# Shaping a minibinder for the nucleoid-associated protein D6724_01150

Target, D6724_01150 from an Armatimonadota bacterium: MKIPKGLGNMGAILKQAQEAMKRAENMEKELRNEEVEVEKDGVRVRMNGAGEPLSISIDPSLVNPDELENLEDCLLLALREAHAKSVELRQEKLKEITGDVPLPPGLGL

Starting minibinder, 84 residues: SNKEELEEEIEVLKQLLRFAKFMIELLEEQYETVEEELEEGEVSGEEKEENEEYKEEIKEKIDKYSKMYDHLQRRLEEVEEELN

Folding the sequences together gives this model.
């Protein structure tokens, strides 16, 4: 939609609002294209910014049927850290999107 | 014409109202997400404090967009009365 003339600052604000809303609507797609990676003692986890695990890689030296608890602990730690990093990506993107549009004049009075 | 200008202003105001409402809903969803992680996760005292500060930042933005919404709604009502 074209910005109507004669609206002054309101038209500029509308353009910024439209861009922010479009970016917010695309936020999940953008997050799925961003990745984090964590490694804990031979367990490597890749996760995207939407919190979806993408891959797990395990060093064969950790595969011991008599000590499965160690492998399970490493997996849990790696997954929790990867998730925390993905949450940080989401929080930063939302902060950018929701902080970009200035208030119309008169609201700050 | 004055009527055409008012109709254009109404359209802009409606889009800004949709924007403000959308931002409020997005921020409220994020607020709930942070609360759920604080309840379910084992978080350190420092991590808990940082998340509480983040929640306050979210509340401030919700207040910002709520005030924007209220102002725009009043302006829309005024313009619609003038048109009709």
């Amino acid at each position: 939609m074209k910005i109507p003339k004669g609206l002054g600052n309101m038209g500029a604000i509308l353009k910024q609002a439209q861009e922010a809303m479009k970016r917010a609507e695309n936020m999940e797609k953008e997050l799925r294209n961003e990745e984090v990676e964590v490694e804990k003692d031979g367990v490597r986890v890749r996760m995207n910014g939407a919190g979806e695990p993408l891959s797990i890689s395990i060093d064969p030296s950790l595969v011991n049927p008599d000590e499965l608890e160690n492998l399970e602990d490493c997996l849990l730690l790696a997954l929790r850290e990867a998730h925390a990093k993905s949450v940080e990506l989401r929080q930063e993107k939302l902060k950018e999107i929701t902080g970009d549009v200035p208030l119309p004049p008169g609201l700050g009075l | 014409s004055n009527k055409e200008e008012l109709e254009e202003e109404i359209e802009v105001l409606k889009q800004l109202l949709r924007f403000a409402k959308f931002m409020i809903e997005l921020l409220e969803e994020q607020y709930e997400t942070v609360e759920e992680e604080l309840e379910e996760g084992e978080v350190s005292g420092e991590e808990k404090e940082e998340n509480e500060e983040y929640k306050e930042e979210i509340k401030e933005k919700i207040d910002k967009y709520s005030k924007m919404y209220d102002h725009l709604q009043r302006r829309l009502e005024e313009v619609e009365e003038e048109l009709n």

The site is largely hydrophobic. It joins the target's early helical stretch (Leu7 to Ala24), a later helix (Arg90 to Gly99) and the following loop (Val101 to Leu107). The binder's first helix runs along both helical regions, while its second meets the later helix and the loop.

All structures and binding changes here are computed predictions, not measurements. Each step makes one or more swaps in the working design, the best binder so far. Residues belong to the binder unless marked as the target's.

## 1. Met23→Phe

Q: Met23, in the first helix, rests against target Ala20 and Thr98. What happens to binding in the Met23→Phe variant?

A: It is predicted to go down, so Met23 stays. The variant cannot be placed reliably on the target. A rigid ring may fit poorly where flexible methionine reaches between two target helices.

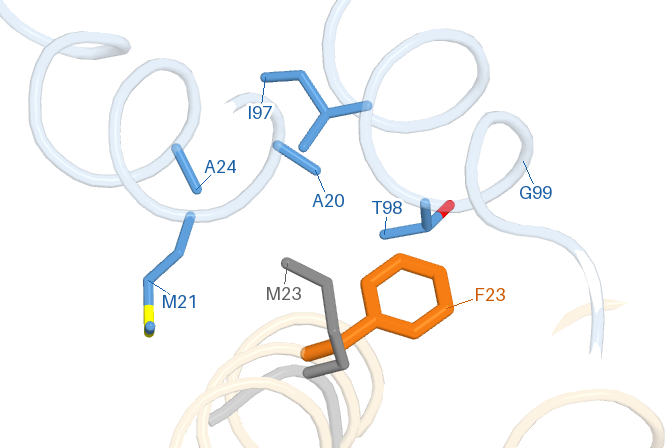
Met23→Phe laid onto the earlier pose, with the old side chain gray, the new one orange, and target residues including Ala20 and Thr98 blue. Only one of the repeated predictions is pictured each time, with dashes for its possible hydrogen bonds; the discussion ignores those that don't recur across predictions.

## 2. Glu9→Met and Met68→Phe

Q: Glu9 touches target Leu7, and Met68, in the second helix, meets target Leu103, Pro104 and Leu107. Do Glu9→Met and Met68→Phe confer improved recognition?

A: Yes, predicted recognition improves, and both enter the working design. Met9 covers target Pro4, Gly6 and Leu7, while Phe68 lies against target Leu103 and Pro104. Arg75 gains a hydrogen bond to the backbone of target Gly6. Both swaps plausibly suit these nonpolar patches, though their effects cannot be separated.

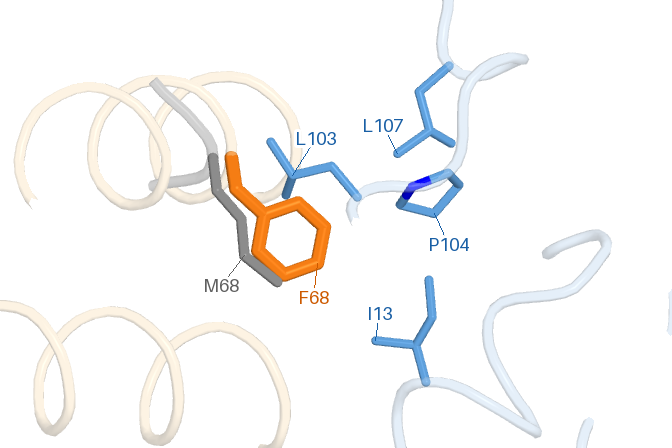
Met68→Phe with target Ile13, Leu103, Pro104 and Leu107.

## 3. Gln30→Ile and Phe68→Leu

Q: Gln30 leans on target Leu94, and Phe68 on target Leu103 and Pro104. Might a variant with Gln30→Ile and Phe68→Leu bind more poorly?

A: Yes, much poorer binding is expected, and neither is kept. No dependable bound structure emerges. Leucine may underfill the ring's space, but either swap could be responsible.

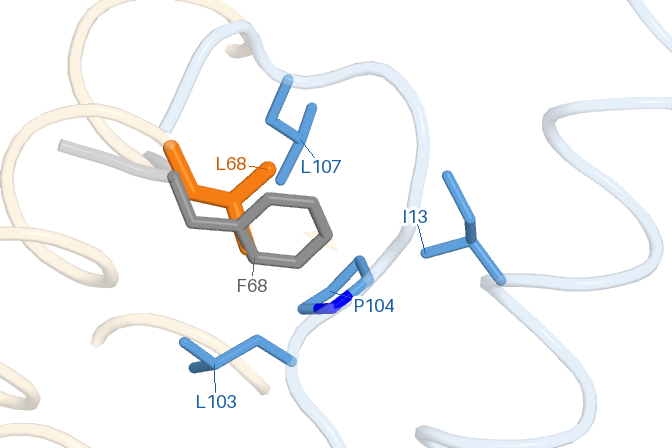
Phe68→Leu with target Ile13, Leu103, Pro104 and Leu107.

## 4. Glu5→Tyr and Gln30→Tyr

Q: Glu5 grazes target Pro4, Lys5 and Gly6, while Gln30 contacts target Leu94. If Glu5→Tyr and Gln30→Tyr were made, would binding suffer?

A: Yes, predicted binding suffers greatly, and both are dropped. Tyr5 only brushes target Ile3, while Tyr30 spreads over target Gln91, Leu94 and Lys95. The binder shifts and loses contacts at target Pro4, Gly6 and Leu7, perhaps to accommodate the added bulk.

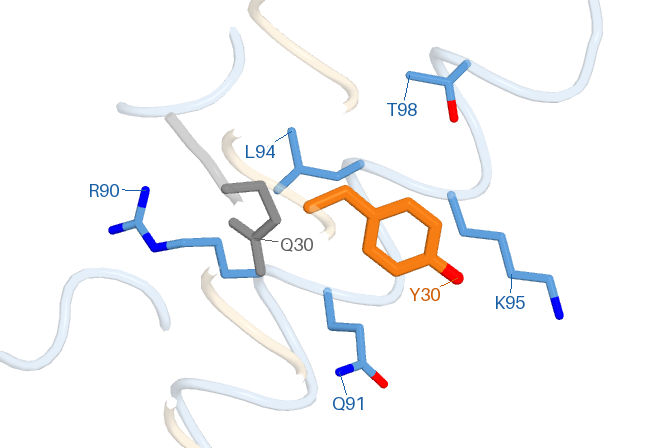
Gln30→Tyr with target Gln91, Leu94 and Lys95.

## 5. Val12→Leu, Gln30→Pro and Glu37→Tyr

Q: Val12 touches target Met1, Leu7 and Leu14, Gln30 meets target Leu94, and Glu37 skims target Val87. How does a variant with Val12→Leu, Gln30→Pro and Glu37→Tyr compare with the working design?

A: It is predicted to roughly match it and is not adopted. Leu12 retains target Leu7 and Leu14, Pro30 retains target Leu94, and Tyr37 finds no lasting partner. Proline usually strains a helix, and the contacts do not explain its tolerance here.

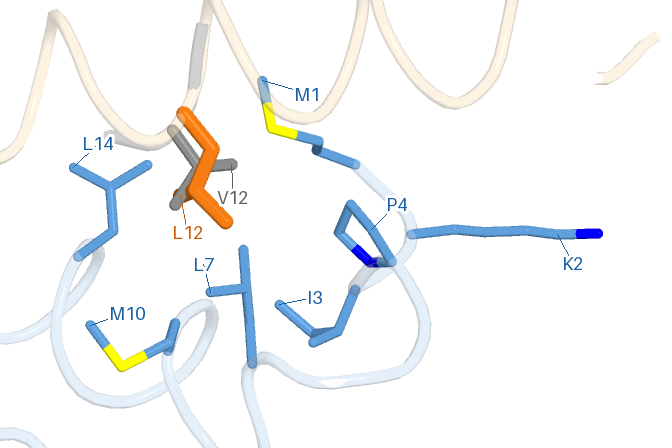
Val12→Leu with target Met1, Leu7 and Leu14.

## 6. Gln30→Glu, Thr33→Ile and His71→Asp

Q: Gln30 contacts target Leu94, Thr33 has no regular partner, and His71 rests on target Leu107 and Leu109. Would you expect Gln30→Glu, Thr33→Ile and His71→Asp to help engagement?

A: Yes, they are predicted to help, and all three carry forward. Glu30 keeps target Leu94 and forms a salt bridge with target Arg90, which Ile33 grazes. Asp71 touches target Leu107 and hydrogen-bonds to the backbone of target Gly106. These polar links may underlie the gain, though no swap is isolated.

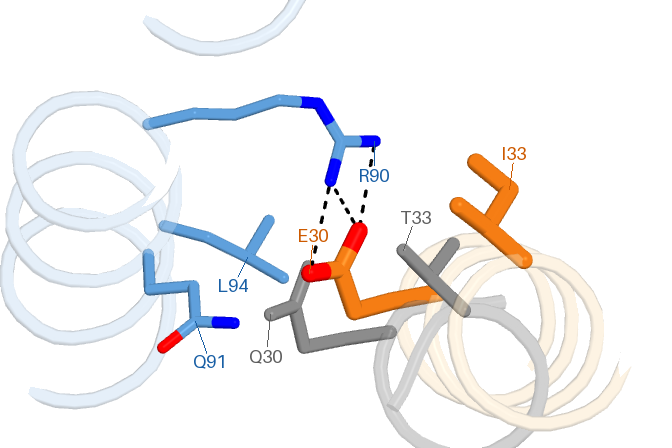
Gln30→Glu and Thr33→Ile with target Arg90, Gln91 and Leu94.

## 7. Gln15→Glu

Q: Gln15 touches target Met1 and Leu14 and hydrogen-bonds to target Gln18. What happens to binding in the Gln15→Glu variant?

A: It is predicted to stay put, and Gln15 remains. Glu15 keeps only target Met1, suggesting that the hydrogen bond contributes little.

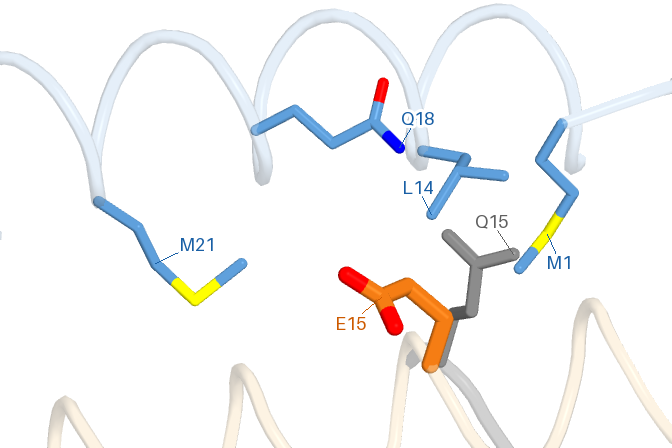
Gln15→Glu with target Met1, Leu14 and Gln18.

## 8. Leu27→Tyr

Q: Leu27 sits against target Thr98. Does Leu27→Tyr confer improved recognition?

A: No, modelled recognition worsens, so Leu27 stays. Tyr27 reaches target Leu94 and hydrogen-bonds to target Thr98, but Met23 loses target Ala20 and Lys61 loses its hydrogen bonds. The larger ring may gain its contacts at its neighbours' expense.

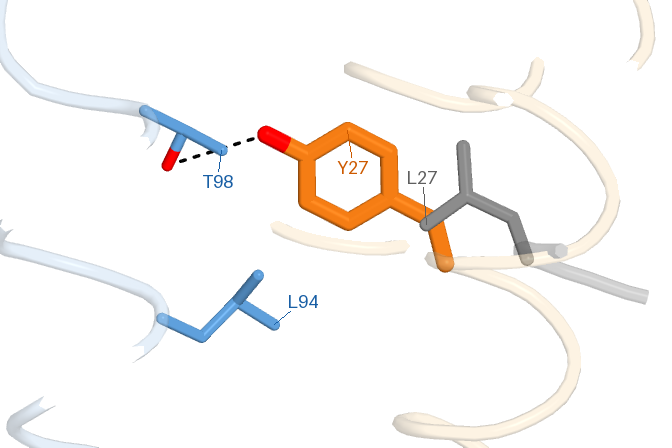
Leu27→Tyr with target Leu94 and Thr98.

## 9. Leu27→Ser and Asp71→Asn

Q: Leu27 contacts target Thr98, while Asp71 engages target Gly106 and Leu107. Might a variant with Leu27→Ser and Asp71→Asn bind more poorly?

A: Yes, poorer binding is expected, and both are discarded. Ser27 hardly reaches target Thr98, Asn71 keeps target Leu107 without the backbone hydrogen bond, and Glu30 loses its salt bridge. Thinner packing and lost polar links could both matter.

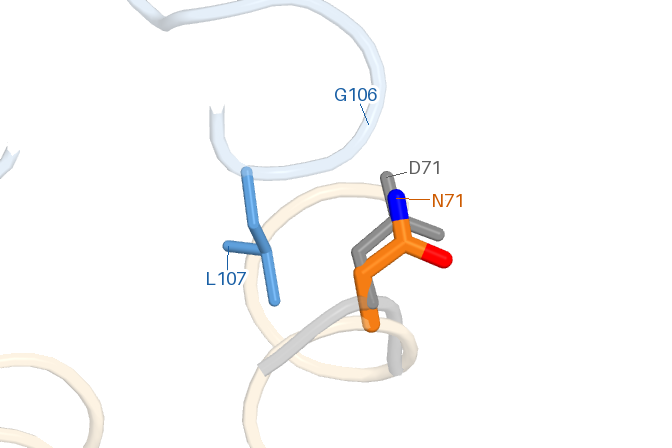
Asp71→Asn with target Gly106 and Leu107.

## 10. Leu16→Arg and Tyr65→His

Q: Leu16 nestles among target Met10, Ile13 and Leu14. Tyr65 touches target Thr98 and Leu103, hydrogen-bonding to the former's backbone. If Leu16→Arg and Tyr65→His were made, would binding suffer?

A: Yes, predicted binding falls sharply, and neither is kept. The binder's placement becomes uncertain. Arginine would bring charge into an oily patch, and histidine may be too short for tyrosine's hydrogen bond.

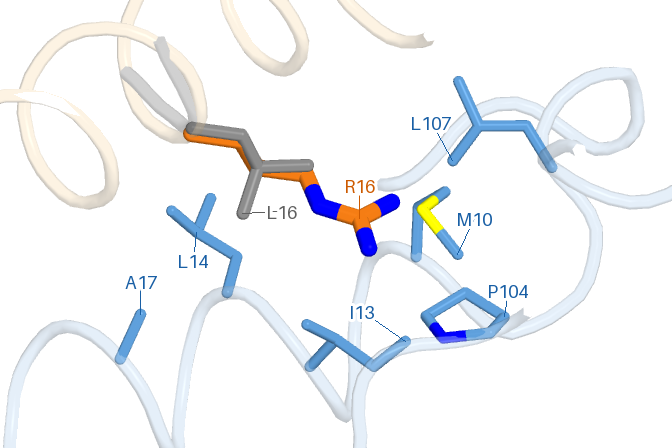
Leu16→Arg laid onto the earlier pose, with target Met10, Ile13 and Leu14.

## 11. Met23→Leu, Tyr54→Asn and Lys61→Tyr

Q: Met23 touches target Ala20 and Thr98, Tyr54 meets target Gln91, and Lys61 hydrogen-bonds to target Thr98 and the backbone of target Lys95. How does a variant with Met23→Leu, Tyr54→Asn and Lys61→Tyr compare with the working design?

A: It is predicted to underperform by a wide margin and is set aside. Three contacts with the target's later helix change at once, and without a trustworthy structure the cause remains open.

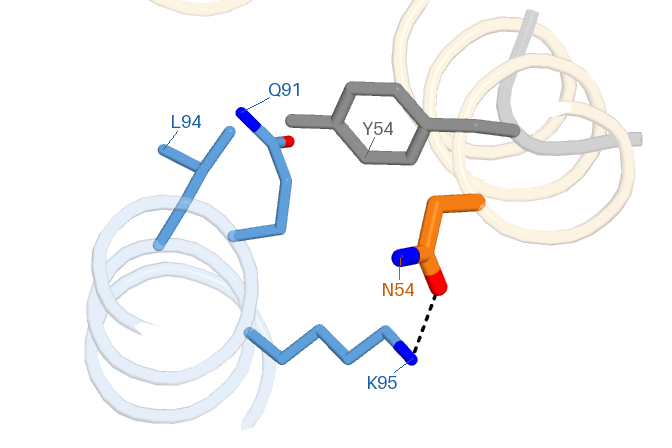
Tyr54→Asn with target Gln91, Leu94 and Lys95.

## 12. Glu11→Ala

Q: Glu11 makes no consistent target contact. Would you expect Glu11→Ala to help engagement?

A: No, computed engagement seems unaffected, and Glu11 stays. Ala11 touches target Met1, but a small contact at a chain end probably adds little.

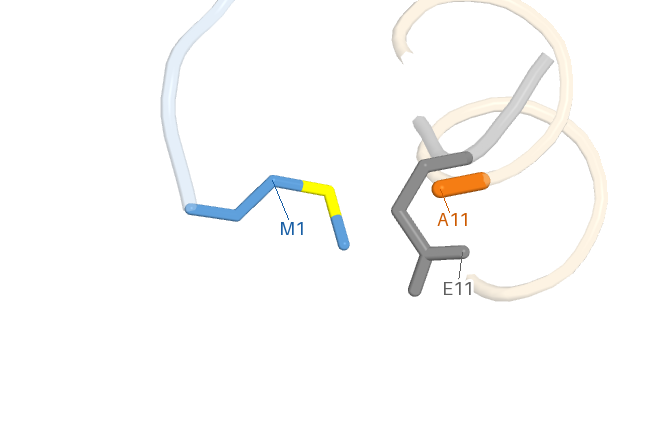
Glu11→Ala with target Met1.

## 13. Lys61→Gln

Q: From the second helix, Lys61 hydrogen-bonds to target Thr98 and the backbone of target Lys95. What happens to binding in the Lys61→Gln variant?

A: It is predicted to go down, so Lys61 remains. Gln61 merely brushes target Thr98 and Gly99, and Met23 loses target Thr98. Lysine's reach and charged tip seem better suited to the oxygens near this helix end.

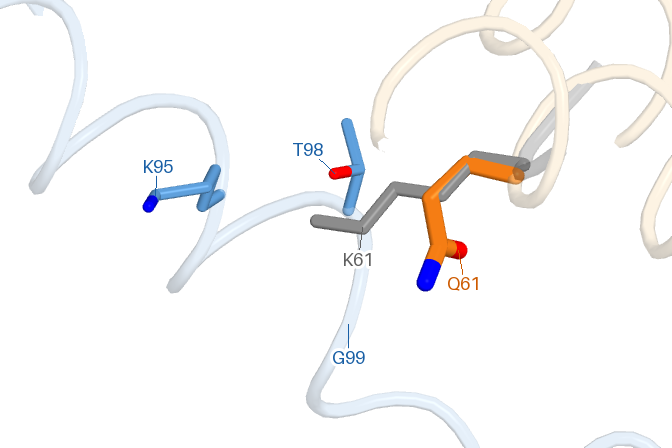
Lys61→Gln with target Lys95, Thr98 and Gly99.

## 14. Phe22→Val

Q: Phe22 lies against target Met21 and Ala24. Does Phe22→Val confer improved recognition?

A: Yes, predicted recognition improves, and Val22 joins the working design. It keeps target Met21, which Arg18 now also touches, while Phe19 gains target Ala20 and Val12 gains target Pro4. The smaller side chain may let the first helix settle better, although the second loses some contacts with target Lys95 and Leu107.

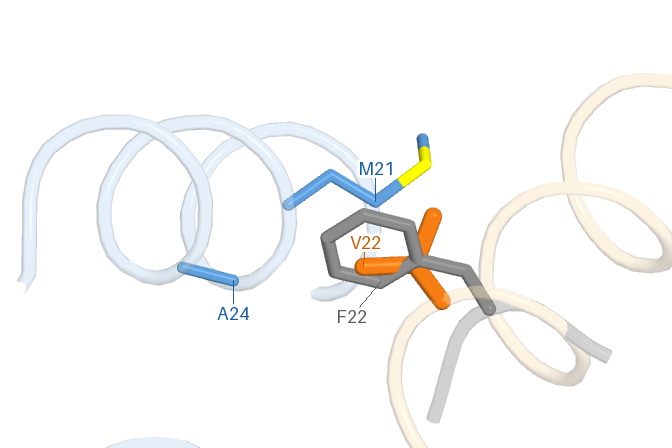
Phe22→Val with target Met21 and Ala24.

## 15. Leu27→Tyr, Val34→Lys and Val43→Leu

Q: Leu27 touches target Thr98, while Val34 and the loop residue Val43 lack stable target contacts. Might a variant with Leu27→Tyr, Val34→Lys and Val43→Leu bind more poorly?

A: Yes, far poorer binding is expected, and none is retained. Tyr27 meets target Leu94 and Thr98, Lys34 hydrogen-bonds to target Gln91, and Leu43 stays unengaged. Leu16 loses target Ile13, and Phe19 and Met23 lose target Ala20. These central losses plausibly outweigh the gains.

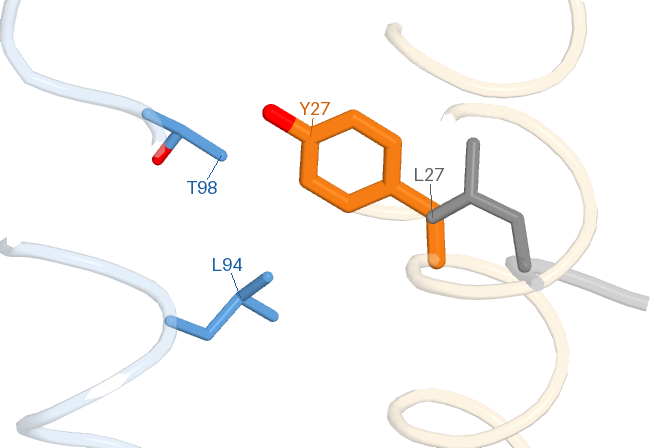
Leu27→Tyr with target Leu94 and Thr98.

## 16. Leu27→Tyr

Q: With Val22 in place, Leu27 still rests on target Thr98. If Leu27→Tyr alone were made, would binding suffer?

A: Yes, it is predicted to suffer, and Leu27 stays. Tyr27 again touches target Leu94 and hydrogen-bonds to target Thr98, while Phe19 loses target Ala20 and Met23 loses target Ile97, consistent with crowding. The drop is milder than in step 15, suggesting that one or both of the other swaps there add harm.

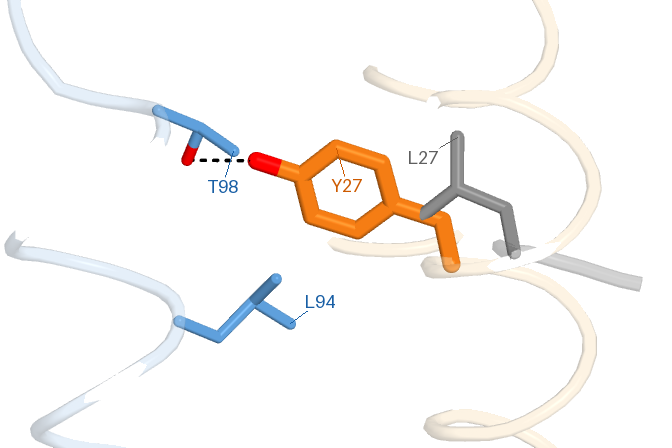
Leu27→Tyr beside target Leu94 and Thr98.

## 17. Gln15→Glu and Leu27→Tyr

Q: Gln15 now contacts target Leu14, and Leu27 contacts target Thr98. How does a variant with Gln15→Glu and Leu27→Tyr compare with the working design?

A: It is predicted to underperform and is not kept. Glu15 touches target Leu14 and Met21 and hydrogen-bonds to target Gln18, while Tyr27 repeats its step 16 contacts. Met23 loses target Ile97, and Lys61 its bond to target Thr98. The earlier single swaps point to tyrosine as the likelier cause.

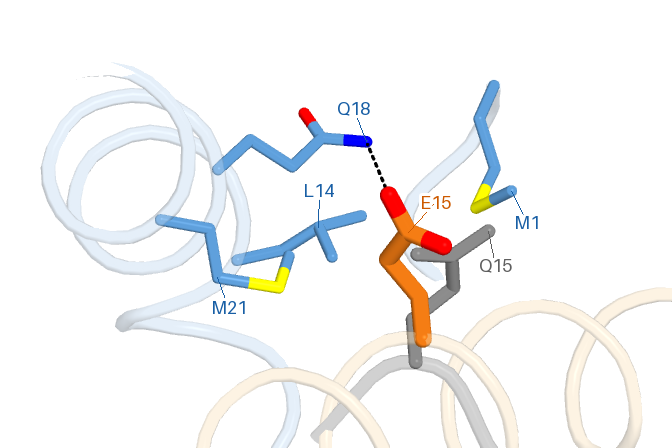
Gln15→Glu with target Leu14, Gln18 and Met21.

## 18. Leu38→Ile

Q: Leu38, late in the first helix, has no persistent target contact. Would you expect Leu38→Ile to help engagement?

A: No, predicted engagement is about the same, and Leu38 remains. Ile38 also finds no partner, so this conservative swap probably leaves the interface alone.

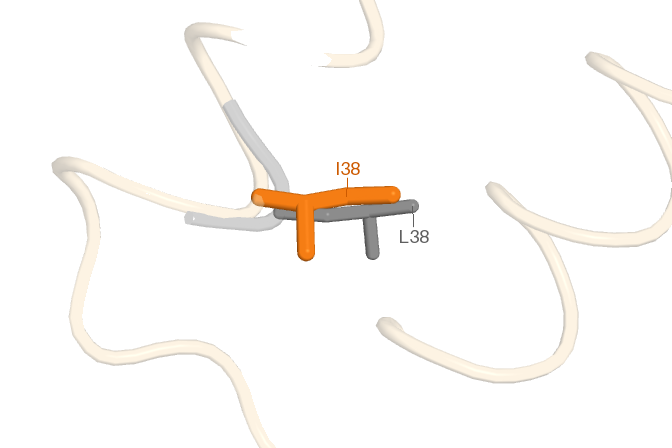
Leu38→Ile, with no target residue near enough to draw.

## What this target wants from a binder

The best design overall, from step 14: SNKEELEEMIEVLKQLLRFAKVMIELLEEEYEIVEEELEEGEVSGEEKEENEEYKEEIKEKIDKYSKFYDDLQRRLEEVEEELN

It carries Glu9→Met, Phe22→Val, Gln30→Glu, Thr33→Ile, Met68→Phe and His71→Asp. It is predicted to bind far better than the starting design, with a confidently modelled interface.

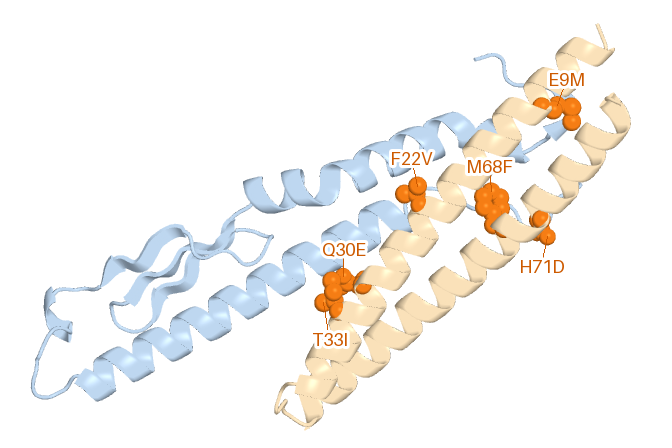
The final complex, with the target pale blue, the binder pale orange and the changed side chains as orange spheres.

The predictions favor a continuous hydrophobic face. Met9, Val12, Leu16 and Phe19 follow the target's early helical stretch, Met23 and Leu26 bridge its two helical regions, and Phe68 reaches target Met10, Ile13, Leu103 and Pro104. Size matters: valine fares better than phenylalanine at binder position 22, methionine better than phenylalanine at 23, and leucine better than tyrosine at 27.

Around that face, they favor hydrogen-bond donors with long reach, Lys61 and Tyr65, at target Thr98, along with acidic Glu30 near target Arg90 and Asp71 beside the target's loop. Support for the choices at binder positions 9, 16, 30, 65, 68 and 71 comes only from combined swaps.

The predictions argue against aromatic rings at binder positions 23 and 27 and against shortening Lys61 to glutamine. Less certainly, they disfavor charge at 16, serine at 27 and tyrosine at 30. New contacts appear to be a poor trade when they loosen the packing around target Ala20, Ile97 and Thr98.